# Shaping a nanobody against a Kutzneria PASTA domain

The surface this nanobody covers, on a PASTA domain-containing protein from Kutzneria sp., spans helices, loops and strand residues, mixing aromatic and aliphatic side chains with charged ones.

Target: MPDLVGKTVWDADNAVPFGTRLLLVDGTGAHRKVVWPGSWQVCKQDPAAGTPLTSATAVTLTVVKLEEKC

Starting nanobody: QVQLQESGGGLVQAGGSLRLSCAASGQIFSNIAIGWFRQAPGKEREFVALIWPIRGRTYYADSVQGRFTISRDNAETTVYLQMNSLKPEDTAVYYCAAEDKPSYGNGATEEYWGQGTQVTVSS

Modelled complex:
């Protein structure tokens, strides 16, 4: 599992293996949709960096806008 | 720089179908996120559908899920919105919009918008 914290959602999507399921959670709790992946950054990830990934593993990213703080 | 041109709008009866097209030019098409937004008179512009670059992940607004399908044709540098089971509530100007990723160290991503195409669904 790569280290995605601090990346944009755009870069995070490109860093995970092809076919990896991504689940995006608005870290402010406002349930906003992540429309533009380059406008959001990763605050938390699950699984943690270094965790082995299988084809069944879903990656959950907690994200905020670039101007927001984690 | 990305240029976007919408087409395919028009008048259709409720229950009908239309396919909107968004032709993109000026950038490597596979590296842009492209989507559709709509704005009805007196309402705020709302998200409709999005297709992400390269991997082609898709997202839909709840109001169109299961009725609208976004797709990408890299050979024609075009994104399509297939709209089925249209309702009068779908009446709006539909905008194609894109996000292009510049070099990370030189700034944020940039947004580009088309001119809009009118879709009118009569009852």
């Amino acid at each position: 599992m790569p280290d995605l914290v601090g990346k944009t959602v755009w870069d995070a999507d490109n860093a995970v293996p092809f076919g990896t399921r991504l689940l995006l959670v608005d870290g402010t709790g406002a349930h906003r949709k992540v429309v533009w992946p380059g406008s959001w950054q990763v605050c938390k990830q699950d699984p943690a960096a270094g965790t082995p990934l299988t084809s069944a593993t879903a990656v959950t990213l907690t994200v905020v806008k670039l101007e927001e703080k984690c | 720089q990305v240029q976007l041109q919408e087409s395919g709008g028009g008048l259709v009866q409720a229950g009908g179908s239309l396919r909107l097209s968004c032709a993109a030019s000026g950038q490597i098409f596979s590296n842009i996120a492209i989507g559709w937004f709509r704005q009805a008179p007196g309402k705020e512009r709302e998200f409709v559908a999005l297709i992400w670059p390269i991997r082609g992940r898709t997202y839909y607004a709840d109001s169109v899920q299961g009725r609208f399908t976004i797709s990408r044709d890299n050979a024609e540098t075009t994104v399509y919105l297939q709209m089925n089971s249209l309702k009068p509530e779908d009446t709006a100007v539909y905008y194609c919009a894109a996000e292009d990723k510049p070099s990370y160290g030189n700034g944020a991503t940039e947004e580009y918008w088309g001119q809009g195409t009118q879709v009118t669904v009569s009852s």

All structures and outcomes here are computed predictions of what each sequence change does, not measurements. Each step alters the template, the best design so far. Numbering runs sequentially along each chain, and residues are the nanobody's unless marked as the target's.

## Step 1: Trp52Ile, Lys101Leu, Glu111His

What happens when binding loop CDR2 loses a ring and CDR3 loses two charges?

Prediction: Binding is worse. Neither this variant nor the starting nanobody is placed reliably on the target, so contacts cannot say why.

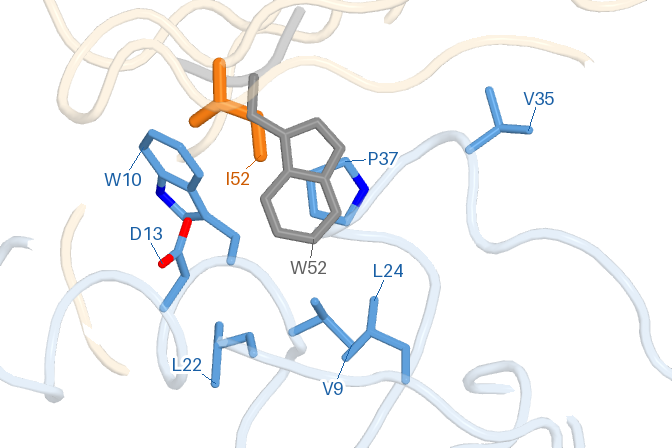
Trp52Ile, old side chain gray and new orange, with target residues including Val9, Asp13 and Pro37 in blue. Each close-up shows one of several predicted models, with close polar atoms joined by dashes; some don't hold up in repeat predictions, and the text doesn't count them.

## Step 2: Trp52Tyr, Arg55Ser, Tyr104Pro

What about smaller CDR2 side chains and a CDR3 proline?

Prediction: Binding is about unchanged, and the template stays. The variant does take a defined position, with Tyr52 against target Val9, Asp13 and Pro37, and Ser55 hydrogen-bonding to that aspartate. Pro104 makes no lasting contact.

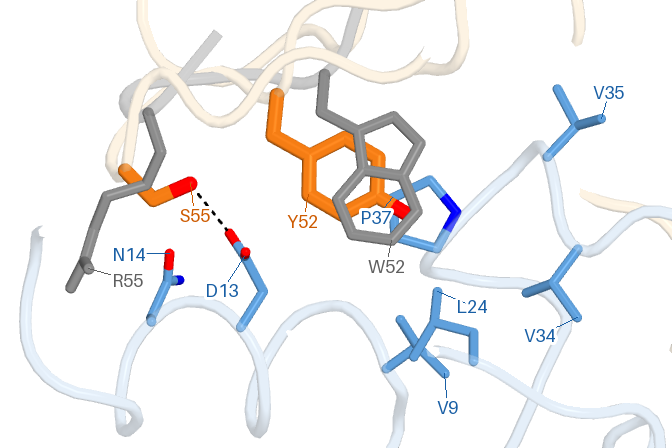
Trp52Tyr and Arg55Ser with target Val9, Asp13 and Pro37.

## Step 3: Gly35Leu, Glu99Asp

Does bulk in CDR1 with a shorter CDR3 acid matter?

Prediction: It binds much as before and is not kept. Its placement remains uncertain, leaving no contacts to interpret.

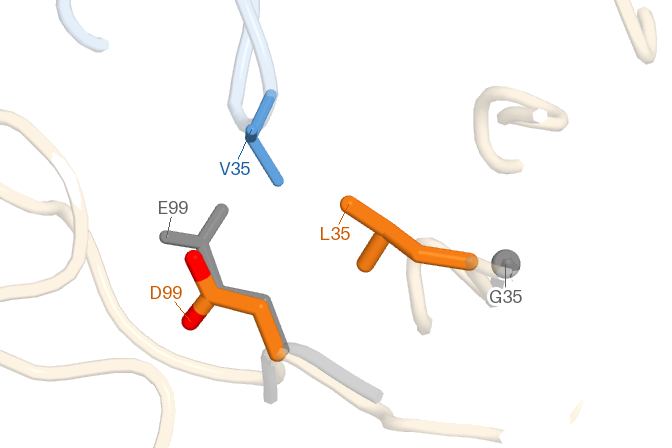
Glu99Asp and Gly35Leu with target Val35, the old binder overlaid on the new pose.

## Step 4: Leu50Tyr, Trp52Ser, Glu111Trp

Suppose position 52 loses its ring while CDR2 and CDR3 gain rings elsewhere?

Prediction: The variant binds worse, with no dependable structure to explain it.

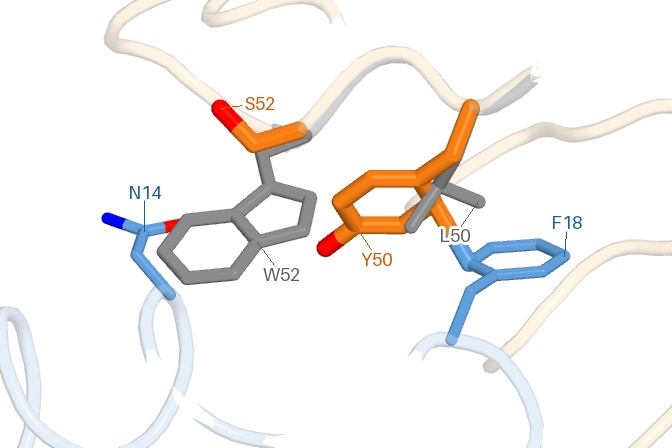
Trp52Ser and Leu50Tyr with target Asn14 and Phe18, the old binder overlaid on the new pose.

## Step 5: Pro53Tyr, Arg55Tyr, Ala97Ile

How do two CDR2 tyrosines and a bulkier CDR3 residue fare?

Prediction: Worse binding is expected. The interface is still too uncertain to read, and the starting nanobody remains the template.

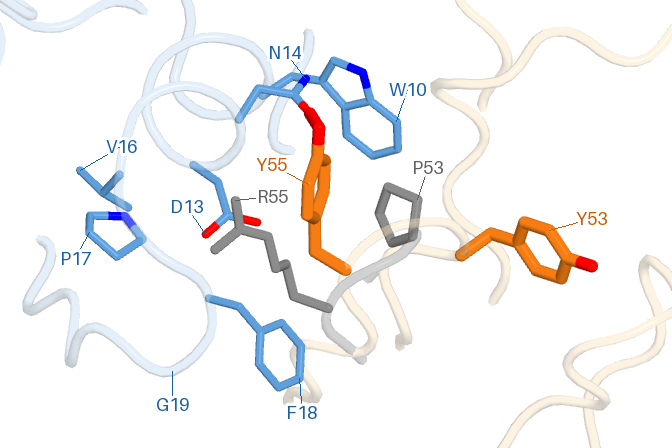
Arg55Tyr and Pro53Tyr with target Trp10, Asp13 and Phe18.

## Step 6: Pro53Ser, Gly107Arg, Glu111His

What if CDR2 loses its proline and CDR3 becomes more positive?

Prediction: This design binds better and becomes the template. In a now defined interface, His111 rests on target Trp36, while Arg107 hydrogen-bonds to target Gln41 and lies against target Leu66. Ser53 only grazes target Trp10. A histidine ring plausibly suits tryptophan, but it also appeared in step 1, and no substitution can be credited alone.

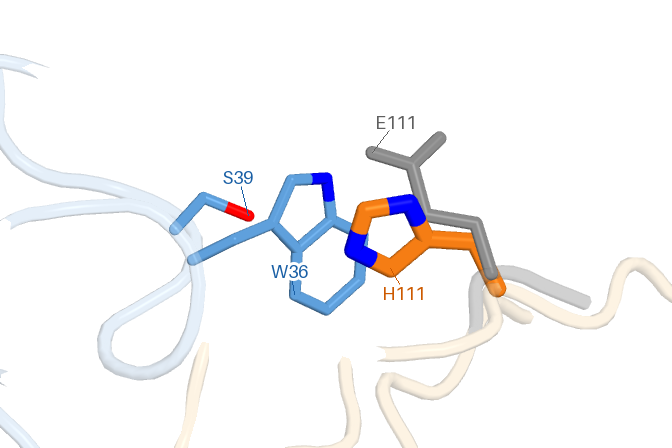
Glu111His with target Trp36 and Ser39.

## Step 7: Ile54Tyr, Arg55Ser

What do neighbouring hydroxyl side chains do in CDR2?

Prediction: Binding is better, and both carry forward. Ile54 touched target Trp10; Tyr54 meets target Asn14. Arg55 hydrogen-bonded to the target backbone at Asp13, Asn14 and Val16, whereas Ser55 bonds to target Asp13. Ser30 and Ile32 gain contacts with target Trp10 and Gly38 respectively, suggesting that CDR1 settles closer.

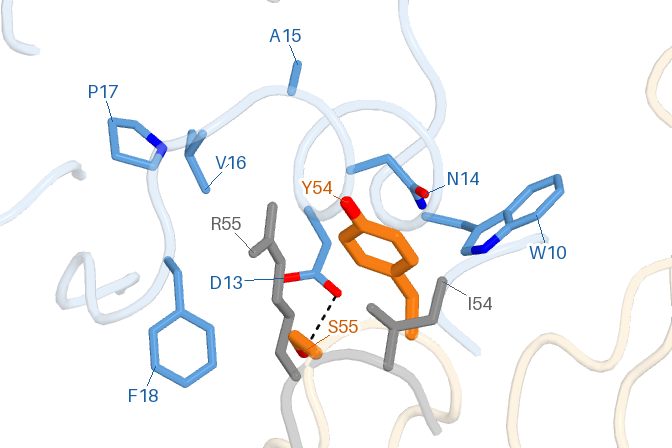
Arg55Ser and Ile54Tyr with target Trp10, Asp13 and Asn14.

## Step 8: Ser30Asn, Trp52Ile

How does this template take a CDR1 amide and a branched CDR2 residue?

Prediction: It binds far worse. Trp52 spanned target Val9, Asp13, Leu22, Leu24 and Pro37; of these, Ile52 reaches only Asp13 and Pro37. Asn30 and Ile32 both lose target Trp10. Isoleucine may be too small for this largely hydrophobic patch.

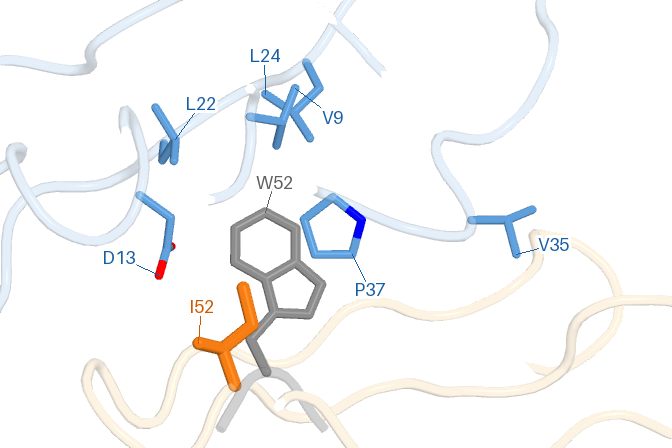
Trp52Ile with target Val9, Leu22, Leu24 and Pro37.

## Step 9: Trp52Ile, Lys101Leu, His111Tyr

And that isoleucine alongside a more hydrophobic CDR3?

Prediction: Far worse binding follows. The replaced residues touched the same hydrophobic patch, target Trp10 and target Trp36 respectively. The variant has no reliable placement, so blame cannot be divided.

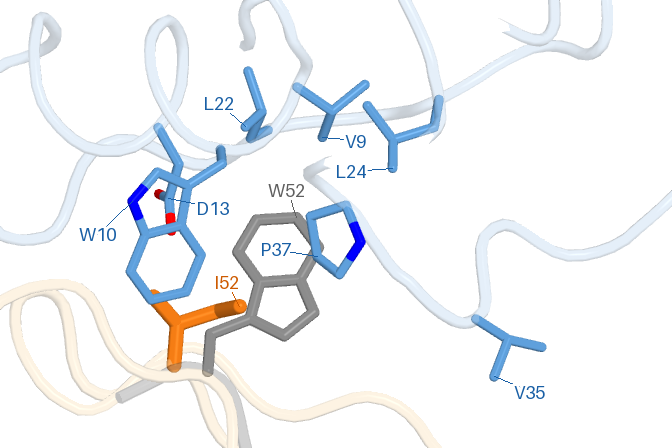
Trp52Ile with target Val9, Trp10 and Pro37.

## Step 10: Leu50Trp, Tyr54Arg, Arg57Phe

What comes of moving CDR2's arginine and redistributing its rings?

Prediction: The nanobody binds worse. Trp50 adds target Pro37, and Arg54 bonds to the target backbone at Asp13 and Val16. However, Phe57, resting on target Leu24, cannot keep Arg57's salt bridge to target Asp13, and Ile32 disengages. These losses may outweigh the gains.

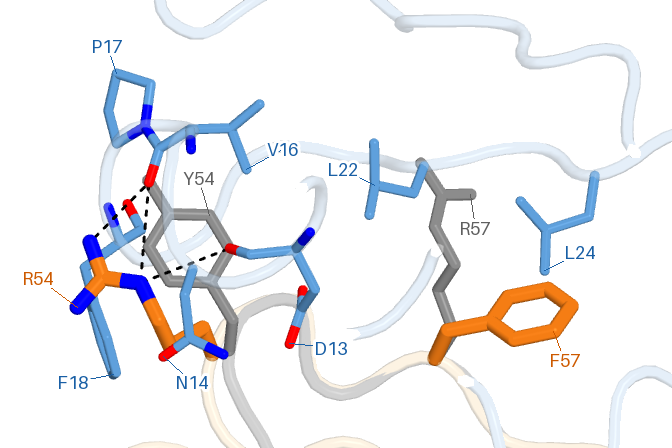
Tyr54Arg and Arg57Phe with target Asp13, Phe18 and Leu24, the old binder overlaid on the new pose.

## Step 11: Tyr54Glu, Ser55Asp, Arg107Tyr

Suppose CDR2 gains two acids and CDR3 loses a positive charge?

Prediction: Binding is far worse, and the placement becomes uncertain. Tyr54 and Ser55 met target Asn14 and Asp13, where acids would probably be repelled. Arg107's hydrogen bonds to target Gly6 and Gln41 may also be missed.

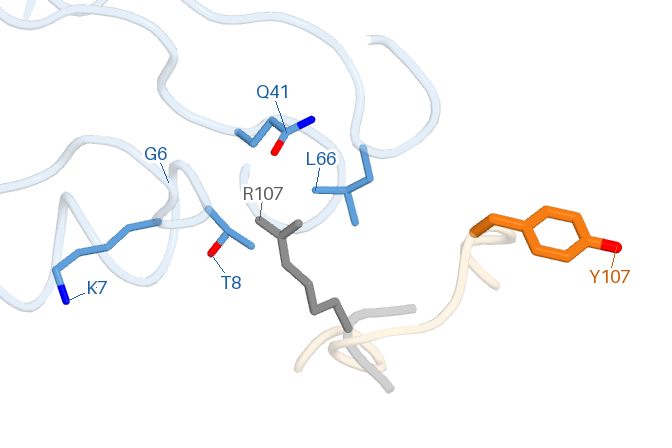
Arg107Tyr with target Gly6, Gln41 and Leu66, the variant overlaid on the earlier pose.

## Step 12: Asn31Ile, Tyr59Gly

What about a hydrophobic CDR1 residue and a CDR2 glycine?

Prediction: Better binding makes this the template. Tyr59 only brushed target Leu22, and Asn31, Ile31 and Gly59 make no persistent contact. Tyr54 gains target Asp13 while CDR1 loses some contacts, so the interface offers no clear explanation.

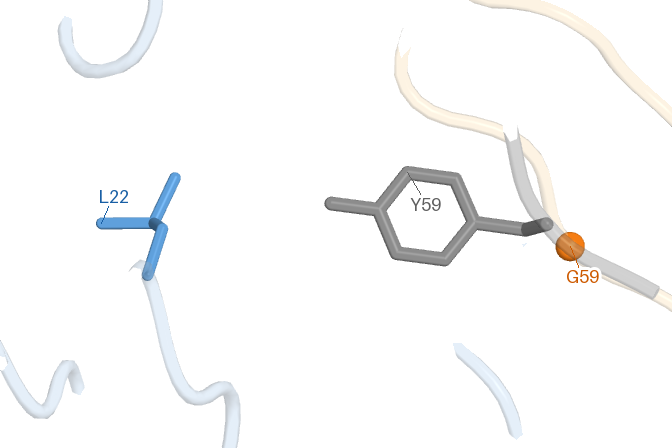
Tyr59Gly with target Leu22.

## Step 13: Arg57Asp, Ala108Ser

What follows a charge reversal in CDR2 and an added hydroxyl in CDR3?

Prediction: The variant binds far worse. Arg57 paired with target Asp13, bonded to the backbone of target Thr20 and touched target Leu22. Asp57 instead puts acid beside acid, the likely cause, since either residue at 108 merely skims target Leu66.

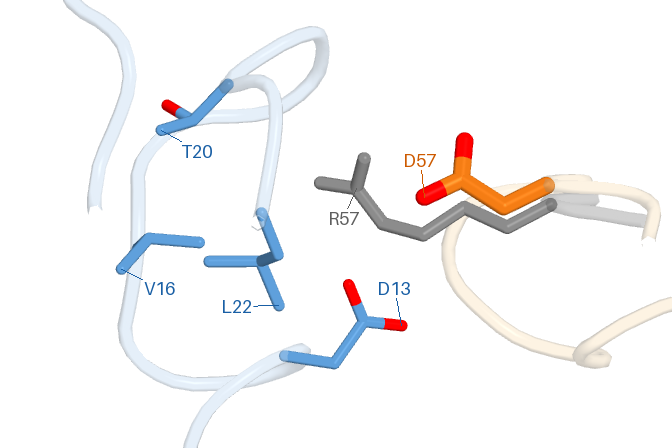
Arg57Asp with target Asp13, Thr20 and Leu22.

## Step 14: Leu50Val, Glu99Val, Thr109Ile

How do branched hydrophobic substitutions across CDR2 and CDR3 fare?

Prediction: Binding is far worse, with no trustworthy placement. Leu50 lay against target Val35 and Trp36, and Thr109 against target Gly38. Glu99 hydrogen-bonded to the target's Ser39 and Gly38 backbone; a valine side chain cannot, which may contribute.

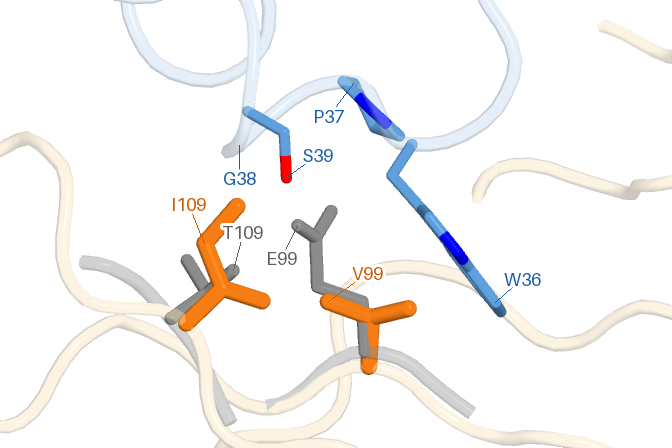
Glu99Val and Thr109Ile with target Trp36, Gly38 and Ser39, the variant overlaid on the earlier pose.

## Step 15: Ile32Gln, Ser55Gly

What if CDR1 gains a polar group while CDR2 gives one up?

Prediction: The exchange makes binding worse. Gln32 keeps Ile32's contact with target Trp10 and adds a hydrogen bond, but Gly55 loses the bond to target Asp13 and scarcely reaches target Phe18. The lost bond may be worth more than the new one.

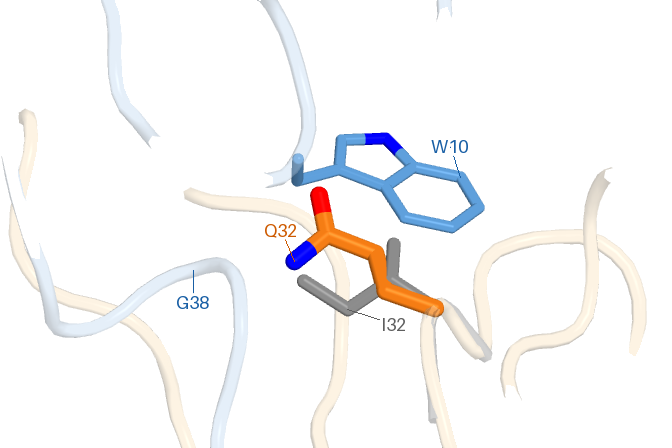
Ile32Gln with target Trp10 and Gly38.

## Step 16: Trp52Tyr, Asp100Ala, Thr109Val

How does a smaller CDR2 ring combine with a less polar CDR3?

Prediction: The combination binds better and is kept. Tyr52 gives up target Leu24 but retains target Val9, Asp13 and Pro37. Val109 sits on target Gly38 as threonine did, and neither residue at 100 holds a contact. These contacts do not reveal which substitution helps.

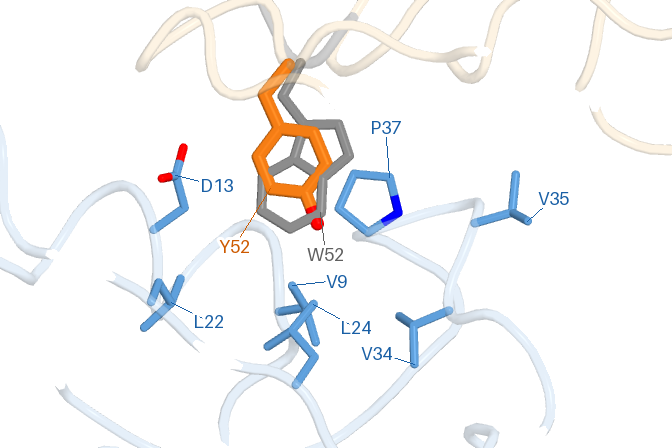
Trp52Tyr with target Val9, Asp13, Leu24 and Pro37.

## Step 17: Ile34Met, Tyr54Gly, His111Tyr

What about methionine in CDR1, glycine in CDR2 and a larger ring in CDR3?

Prediction: This design binds worse. Tyr111 keeps target Trp36 and adds a hydrogen bond to target Ser39, but Gly54 loses target Trp10 and Asn14, possibly the greater effect. Position 34 has no stable contact either way.

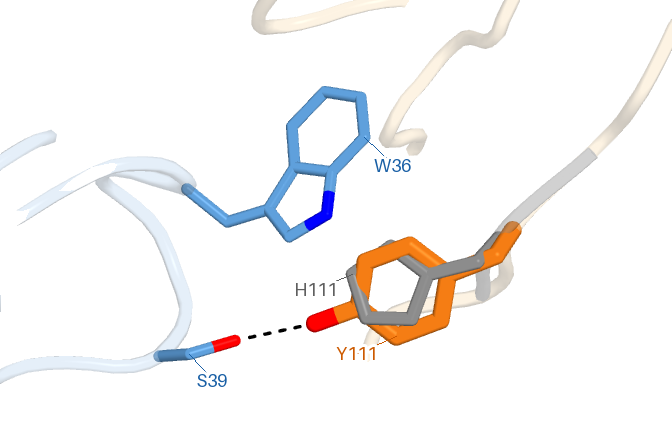
His111Tyr with target Trp36 and Ser39.

## What this target wants

The design from step 16 is the best overall. Carrying the substitutions of steps 6, 7, 12 and 16, it has a confidently modelled interface and is predicted to bind far better than the start.

Final nanobody: QVQLQESGGGLVQAGGSLRLSCAASGQIFSIIAIGWFRQAPGKEREFVALIYSYSGRTGYADSVQGRFTISRDNAETTVYLQMNSLKPEDTAVYYCAAEAKPSYGNRAVEHYWGQGTQVTVSS

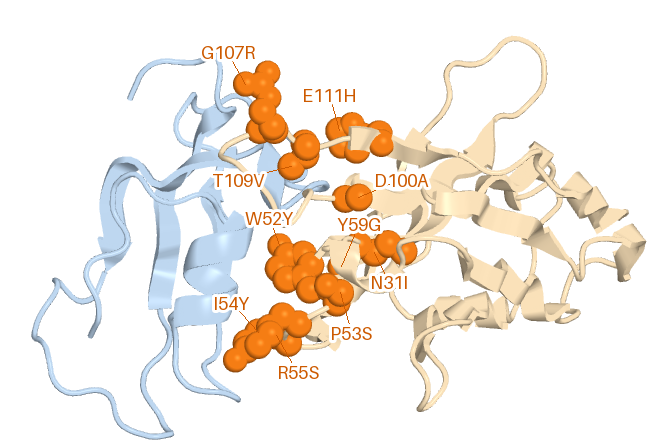
The final complex, target pale blue and binder pale orange, with side chains that differ from the start as orange spheres.

Around target Asp13, the predictions favor a positive Arg57, a small hydrogen-bonding Ser55 and an aromatic residue at 52 that also reaches target Val9 and Pro37. Nearby, Tyr54 and hydrophobic Ile32 cover target Trp10.

Around target Val35 and Trp36, they favor nonpolar side chains and rings: Ala33, Leu50, Ala97, His111 and framework Phe37 and Phe47. Glu99 supplies hydrogen bonds to target Gly38 and Ser39, Val109 rests on that glycine, and framework Asp62 pairs with target Lys33. Several of these positions were never varied.

The predictions disfavor acids near target Asp13, isoleucine or serine at 52, glycine at 54 or 55, and valine at 99. Because substitutions always came in groups, each of these preferences remains an inference.